Engineer: What is the target, and what does the starting binder look like?
Target sequence: MSVFVFDSDGLIKLQKAGVLDMLAESHECLVPGKVYGESVERGKSELYEDAFELGETIEEHMRVVEAEDPESEKTPAKESLGSGELSAYGVHLQEGSDALISDDRAFLNFLESKGIPFITPANVIVEMKNQGQIPRDRAVEALGRMEKYIRNEVYEKSIEEVRK
Starting minibinder, 68 residues: MSKTVELDIGGERVTVRLIALPNVIVVTYKDEDGDYWNELVPLSEEEKENPEAVIDRTIARLKAEAAQ

Predicted complex (target, then binder):
């Protein structure tokens, strides 16, 4: 079992793909408080149906964690990150998580610069299929639900991988 | 533990970072456009005791594939 921290991007994409609950049952999943506000509270106030379902998944299977402001505020790269991304980084430092779940390019560049492991949401789905947690047809469907939120090259590569 | 290599894949320079987590090696590719994708290499119970060997074997595989 691994410990994962989510930014809003990764959390929302995996919820839209319909696989977040299964992932959260298999691993310890941490949601920064700022990410919860961005993904659940804002979505509920705008009456997005997905936000209510996401809130239930988090309450049942995940843990909301508040984090202190990260000590590495001295780099210019941090100034390009949103509050949810900074919170996810802070939760990682505080909790010692194994990887961040995101595919936001600016955040991934930041994580790479720090040597911090990350897994993209599309690749989470590929791995769930490769581990036998979901069958190929379910992985294809999940990626299809994510398709409009990711680059076409990422989508096509992920589809190719799950069909192997 | 981690290792980084640069490969020429399909005429494109790709940076590949391999990082050992408790149960898996995360292989992260970054292409010339700055886009990322991953490959996960599961670790058997025996392999968890020496993940560096799995990383080295994976790098050798990637180098062989890039040479084709």
């Amino acid at each position: 079992m691994s410990v994962f921290v989510f930014d809003s991007d990764g959390l929302i994409k995996l919820q839209k793909a319909g696989v977040l609950d299964m992932l959260a049952e298999s691993h310890e999943c941490l949601v920064p408080g700022k990410v919860y506000g961005e993904s659940v509270e804002r979505g509920k106030s705008e009456l997005y149906e997905d936000a209510f379902e996401l809130g239930e998944t988090i309450e049942e299977h995940m843990r909301v964690v508040e984090a202190e402001d990260p000590e590495s505020e001295k780099t210019p790269a941090k100034e390009s990150l949103g509050s949810g991304e900074l919170s996810a980084y802070g939760v990682h430092l505080q909790e010692g998580s194994d990887a961040l779940i995101s595919d936001d390019r600016a955040f991934l560049n930041f994580l790479e610069s720090k040597g911090i492991p990350f897994i993209t949401p599309a690749n989470v789905i590929v791995e769930m299929k490769n581990q036998g947690q979901i069958p190929r047809d379910r992985a294809v469907e999940a990626l299809g639900r994510m398709e409009k939120y990711i680059r076409n090259e990422v989508y096509e590569k992920s589809i190719e991988e799950v069909r192997k | 533990m981690s290792k980084t290599v640069e490969l020429d894949i399909g005429g494109e320079r790709v940076t590949v970072r391999l990082i050992a987590l408790p149960n898996v090696i995360v292989v992260t590719y970054k292409d010339e456009d700055g886009d990322y994708w991953n490959e996960l290499v599961p670790l058997s119970e025996e392999e968890k005791e020496n993940p560096e060997a799995v990383i080295d074997r994976t790098i050798a595989r990637l180098k062989a594939e890039a040479a084709q």

Analyst: The target is a PIN domain-containing protein from candidate division MSBL1, and the chain shown may be one domain of it. PIN domains are best known as nucleases that cut RNA. All structures and binding effects discussed here are computed predictions; none is a measurement.

Engineer: What does the site offer a binder?

Analyst: It has a greasy part and a charged part. The target's loop from Gly115 to Thr120, with Pro117 and Phe118, lies near Phe4 and offers nonpolar surface and exposed backbone. Around it are charged residues: Glu112 and Glu127, then Arg105, Arg151, Glu153 and Lys157. Asp98 sits on another loop. The binder covers this with strands 2, 3 and 4. At the start, its Arg17 and Lys30 face Glu112, Asp35 pairs with Arg105 and Arg151, Leu21 lies on Asp98 and Pro117, and Trp37 rests on Lys157.

Engineer: The first step is on strand 4 of the binder, with the mutation Trp37 to Phe. What happens?

Analyst: Predicted affinity rises sharply, and this design becomes the running best. Trp37 lies against the target's Lys157; Phe37 touches Lys157 and also Val154. Elsewhere, the binder's Asp31 gains a salt bridge with Lys157, and Arg17 gains one with Glu112. A likely reason is size: the smaller ring may settle more easily here while staying aromatic.

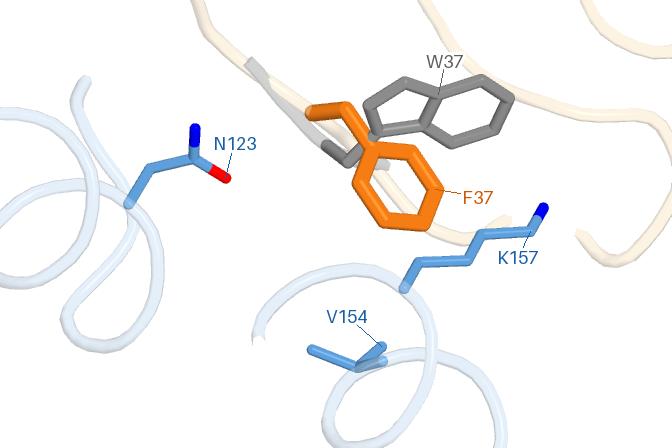
Trp37 to Phe near the target's Asn123, Val154 and Lys157, with the old side chain in gray, the new one in orange and the target's residues in blue. Each close-up shows one of several predicted models, with close polar atoms joined by dashes; only those that persist from model to model count as bonds in the text.

Engineer: Next is a loop position, with the mutation Asp33 to Asn. Does losing the charge matter?

Analyst: Hardly: predicted affinity stays about level, so the running best is unchanged. The backbone of residue 33 hydrogen-bonds to the target's Arg105 with either side chain. Asn33 adds a hydrogen bond to Glu153, but the extra contact brings no clear predicted benefit. Perhaps the backbone contact, which both versions keep, matters more than the side chain.

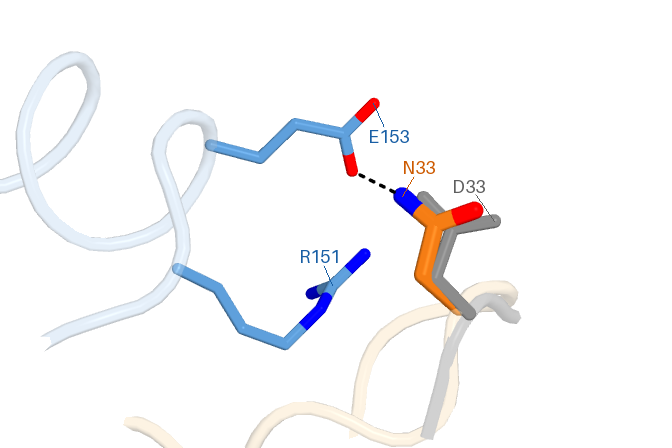
Asp33 to Asn near the target's Arg151 and Glu153.

Engineer: Back on strand 4, the mutation is Glu39 to Val, close to the target's Glu127. What is the effect?

Analyst: There is no real change in the modelled interaction, and the running best stays. Glu39 only grazes Glu127, and Val39 does the same. The binder's Pro42 loses its contact with Gln131, with no visible cost. With so little contact at position 39, its charge probably counts for little.

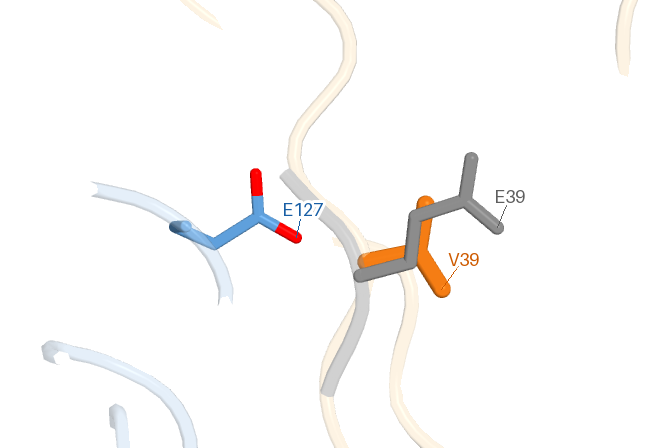
Glu39 to Val near the target's Glu127.

Engineer: The following step goes to strand 1, with the mutation Lys3 to Arg. Does it reach the target?

Analyst: Predicted affinity is essentially flat, and the mutation is not carried forward. Neither Lys3 nor Arg3 holds a lasting contact with the target, and both are positively charged. Swapping like for like away from the interface would be expected to do little. Pro42 again loses Gln131, again without a clear effect.

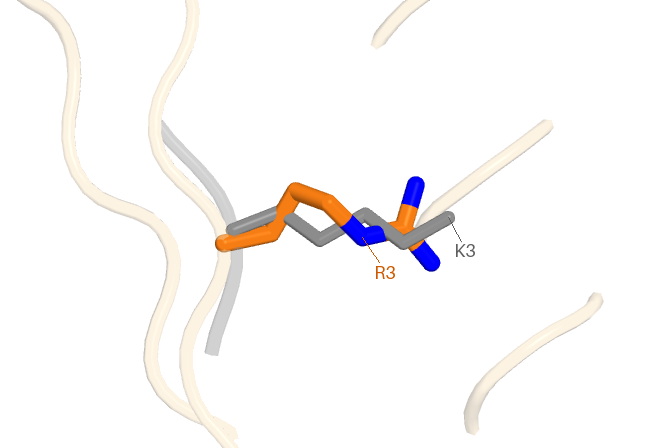
Lys3 to Arg, with no target residue close enough to be drawn.

Engineer: Now strand 2, where Arg17 forms a salt bridge with the target's Glu112. The mutation is Arg17 to His.

Analyst: The modelled interaction gets weaker, so Arg17 stays. His17 only brushes Glu112, and the salt bridge is gone. The binder's Lys30 and Tyr36 pick up contacts with Glu112, but Asn38 loses a backbone hydrogen bond to Asn123. Histidine is shorter than arginine and less reliably charged, which probably makes it a poorer partner for Glu112.

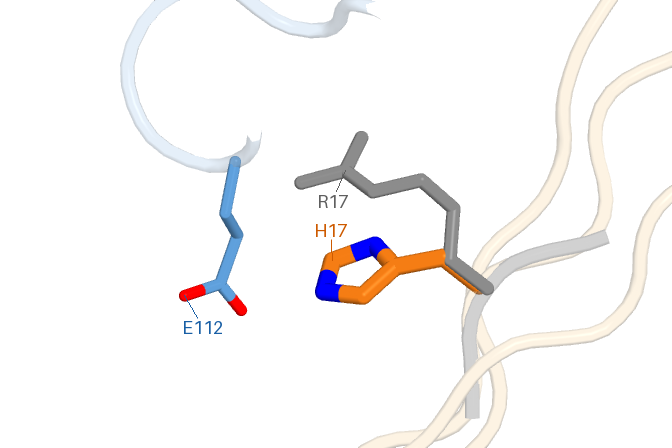
Arg17 to His near the target's Glu112.

Engineer: On strand 3, Thr28 sits against the target's Phe118. What does the mutation Thr28 to Met do?

Analyst: Predicted affinity falls sharply, and the running best keeps Thr28. The contacts don't explain it. Met28 still lies against Phe118, and Tyr36 even gains a hydrogen bond to Glu112. Methionine is larger and more flexible than threonine, so crowding is possible, but that is only a guess.

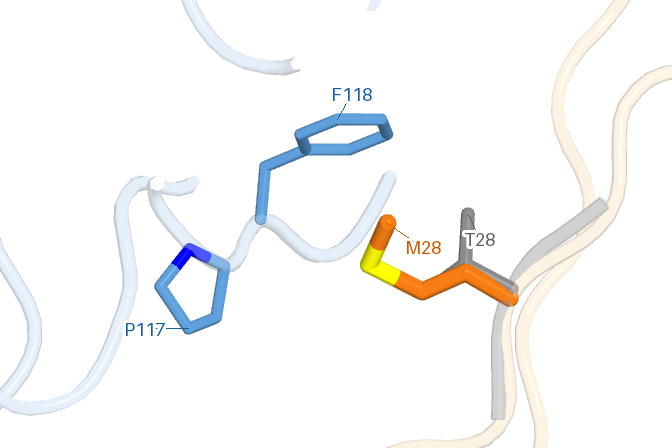
Thr28 to Met near the target's Pro117 and Phe118.

Engineer: The next step carries two mutations: Leu21 to Gln on strand 2 and Val26 to Met on strand 3. How does the pair do?

Analyst: Together they raise predicted affinity plainly, and the pair enters the running best. Gln21 keeps Leu21's contacts with the target's Asp98 and Pro117. Met26 now rests on Phe118, which Val26 hardly reached. Nearby, the binder's Asn23 gains hydrogen bonds to Asp98 but loses one to the backbone of Met1, and Ile19 leaves Pro117. A polar Gln21 may suit the surroundings of charged Asp98 better than leucine, but this step can't divide the credit.

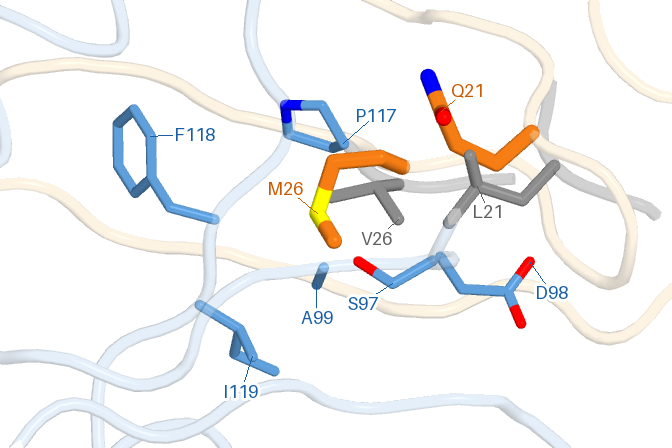
Leu21 to Gln and Val26 to Met near the target's Ser97, Asp98, Ala99, Pro117, Phe118 and Ile119.

Engineer: Another pair follows: Val24 to Asn on strand 3 and Asn38 to Ile on strand 4. What is the result?

Analyst: The modelled interaction becomes much weaker, and neither mutation is kept. Val24 lies on the target's Asp98, whereas Asn24 just touches Ser2. The side chain of Asn38 hydrogen-bonds to the backbone of Phe118 and Thr120; Ile38 can't, though it still packs against Phe118, Ile119 and Asn123. Losing those polar contacts is a plausible cause, but the two mutations aren't separated.

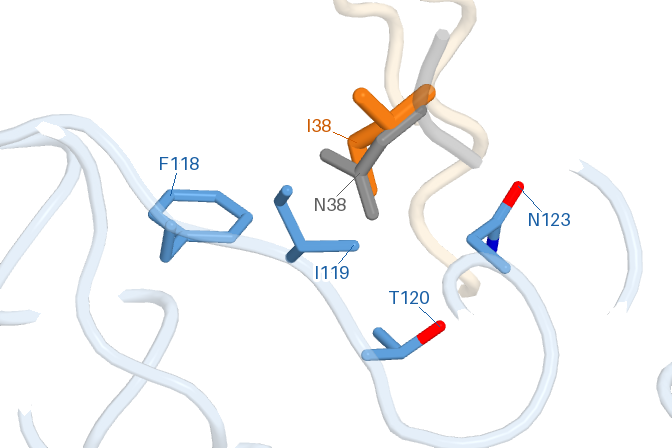
Asn38 to Ile near the target's Phe118, Ile119, Thr120 and Asn123.

Engineer: The running best has Met26, facing Phe118. This step's mutation is Met26 to Val, the residue found there at the start. What changes?

Analyst: Predicted affinity goes up plainly, and Val26 joins the running best. It rests on the target's Pro117 instead of Phe118. Ile19 returns to Pro117, and Gln21's side chain gains a hydrogen bond to the backbone of Ser97. The shorter valine may leave its neighbors more room. This also clarifies the earlier pair: with Val26 in both designs, Gln21 is predicted to beat Leu21, so the gain didn't need Met26.

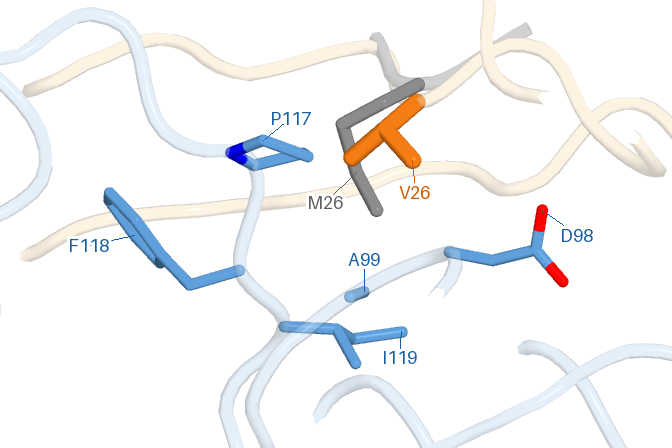
Met26 to Val near the target's Asp98, Ala99, Pro117, Phe118 and Ile119.

Engineer: Toward the end of strand 4, Leu40 lies among the target's Phe4, Ile119 and Glu127. The mutation is Leu40 to Lys.

Analyst: A sharp drop in predicted affinity follows, and the running best is unchanged. Lys40 keeps only Ile119. Contact with Phe4 and Glu127 goes, as do the backbone hydrogen bonds to Glu127 and Gln131. Lysine could in principle pair with Glu127, but no such pair is modelled. A charged side chain is probably a poor match for the nonpolar surface of Phe4 and Ile119.

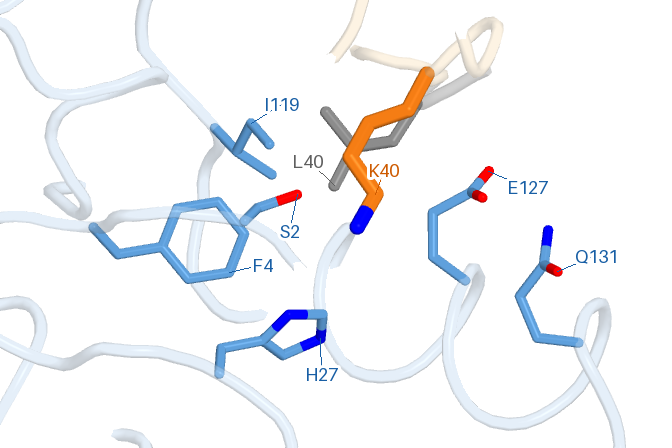
Leu40 to Lys near the target's Ser2, Phe4, His27, Ile119, Glu127 and Gln131.

Engineer: What if the same position stays nonpolar but becomes aromatic, with the mutation Leu40 to Phe?

Analyst: That also weakens the modelled interaction, though less severely, and Leu40 remains. Phe40 holds on to Ile119 and Glu127 and keeps the backbone hydrogen bond to Gln131. It loses Phe4 and the backbone hydrogen bond to Glu127. Being nonpolar seems not to be enough here; the bulkier ring probably fits less well than leucine.

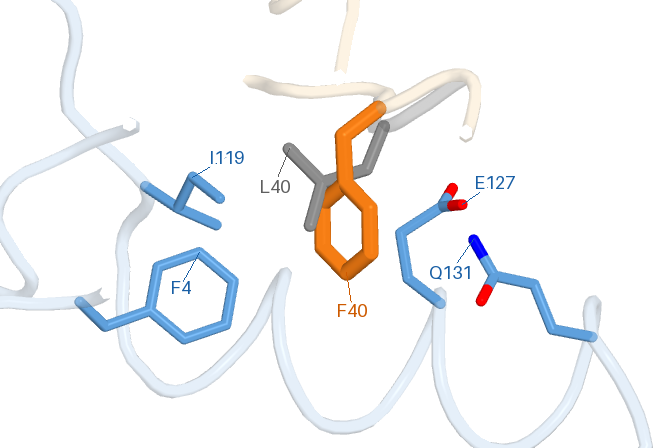
Leu40 to Phe near the target's Phe4, Ile119, Glu127 and Gln131.

Engineer: Two mutations come next near the target's Lys157: Asp31 to Lys on strand 3 and Phe37 to Leu on strand 4.

Analyst: Predicted affinity falls with this pair, so both are dropped. Asp31 has a salt bridge with Lys157, despite sitting near the like-charged Glu153; Lys31 has no lasting contact. Leu37 still lies on Lys157, while Asp35 loses its contact with Val154. Placing a positive charge near Lys157 is a likely problem, but the share due to Leu37 is unknown.

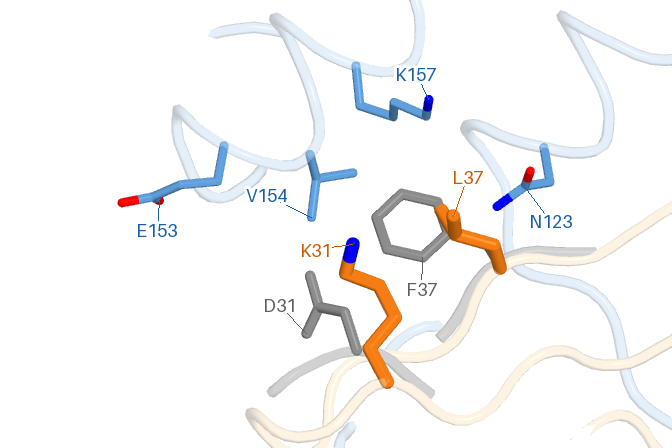
Phe37 to Leu and Asp31 to Lys near the target's Asn123, Glu153, Val154 and Lys157.

Engineer: Pro42, at the far end of strand 4, touches the target's Gln131. What does Pro42 to Ala do?

Analyst: The prediction is close to neutral, and the running best stays as it is. Ala42 has no steady contact with the target, and Leu40 loses its backbone hydrogen bond to Gln131. Contact with Gln131 at this edge seems to be worth little.

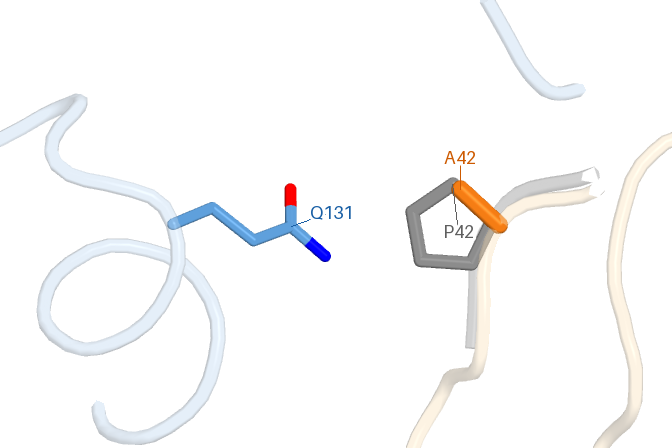
Pro42 to Ala near the target's Gln131.

Engineer: Gly34 sits near the target's Arg105. What does the mutation Gly34 to Glu bring?

Analyst: A weaker modelled interaction, so glycine is retained. Opposite charges might suggest a bond with Arg105, yet Glu34 barely meets it, as Gly34 did. Meanwhile Asp31 loses its salt bridge with Lys157, and the backbone of Asp33 loses its hydrogen bond to Arg105. The added bulk may disturb these neighbors.

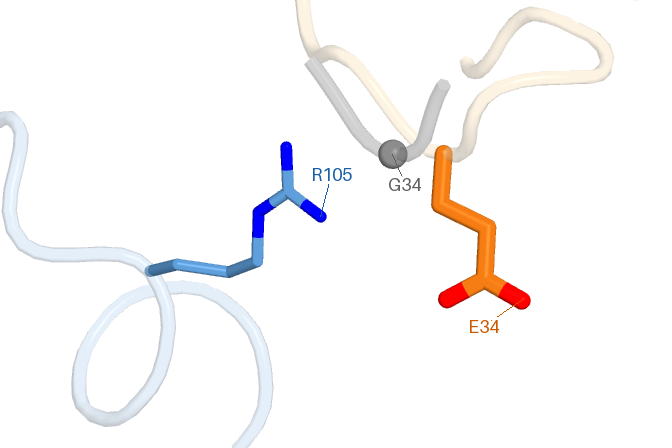
Gly34 to Glu near the target's Arg105.

Engineer: This step pairs Pro22 to Ser, in a loop, with Asp35 to Arg on strand 4. How does it fare?

Analyst: Predicted affinity declines, and neither mutation is adopted. Asp35 forms salt bridges with the target's Arg105 and Arg151; Arg35 gives them up and lies against Glu153. Ser22 gains a backbone hydrogen bond to Asp98, while Asp31 loses Lys157. Positive charge facing two arginines is the likelier fault, though Ser22 isn't tested alone.

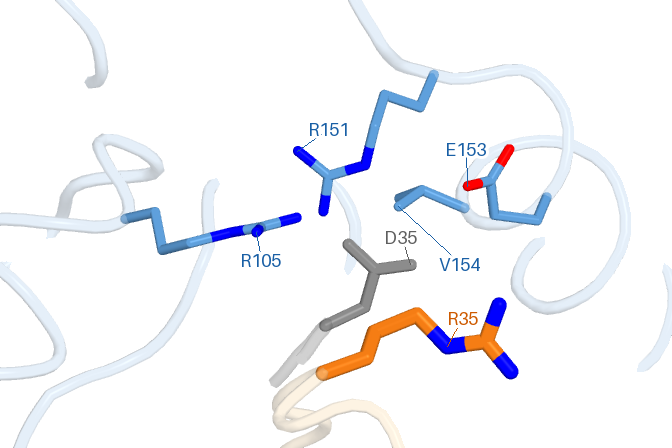
Asp35 to Arg near the target's Arg105, Arg151, Glu153 and Val154.

Engineer: And the mutation Phe37 to Tyr, beside Lys157?

Analyst: It makes next to no difference to predicted affinity, and Phe37 stays in the running best. Tyr37 lies on Lys157 just as Phe37 does. The added hydroxyl makes no new contact, which may be why little changes.

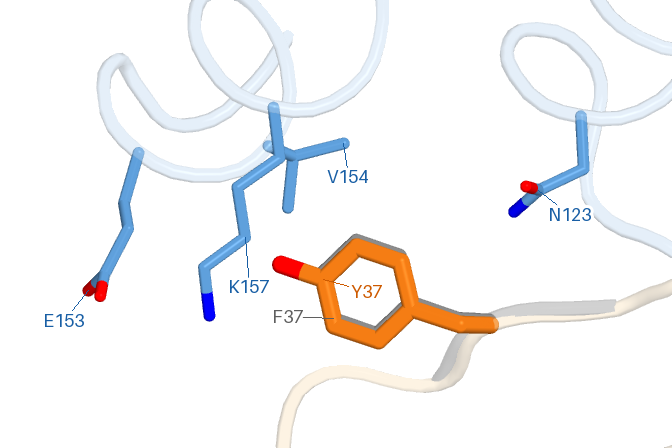
Phe37 to Tyr near the target's Asn123, Glu153, Val154 and Lys157.

Engineer: Which design is the overall best?

Analyst: The one reached when Met26 goes back to Val. It differs from the start only by Gln21 and Phe37, and its predicted affinity is far higher.
Final sequence: MSKTVELDIGGERVTVRLIAQPNVIVVTYKDEDGDYFNELVPLSEEEKENPEAVIDRTIARLKAEAAQ

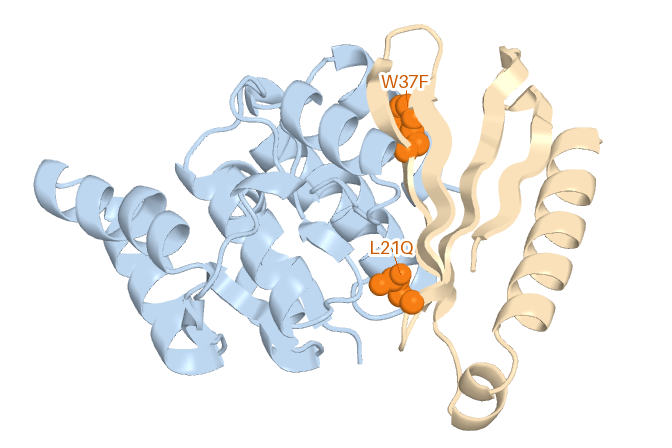
The whole final complex, with the target in pale blue, the binder in pale orange and the side chains that differ from the start as orange spheres.

Engineer: So what does this target want from a binder?

Analyst: The predictions favor matching each part of the site separately. Beside Lys157, position 37 favors a single aromatic ring: Phe and Tyr are predicted about equal, and both rank well above Trp. Leu37 is unresolved. Near Phe4 and Ile119, position 40 favors leucine over both lysine and phenylalanine.

Charge should oppose the target's. Arg17 suits Glu112 better than histidine does. Asp35 facing Arg105 and Arg151, and Asp31 facing Lys157, look worth keeping, though their reversals were tested only alongside other mutations.

Around Asp98 and Pro117, the predictions favor Gln21 with a compact Val26. Thr28 is best left alone at Phe118, even though the reason is unclear. Asn38 appears valuable for reaching the backbone of Phe118 and Thr120, and Val24 for covering Asp98, but those two were changed together.

What to avoid is extra bulk at positions 26, 28 and 34, and positive charge near Lys157 or the arginines. Positions 3, 33, 39 and 42 tolerate the mutations tried, so they offer freedom but little predicted gain.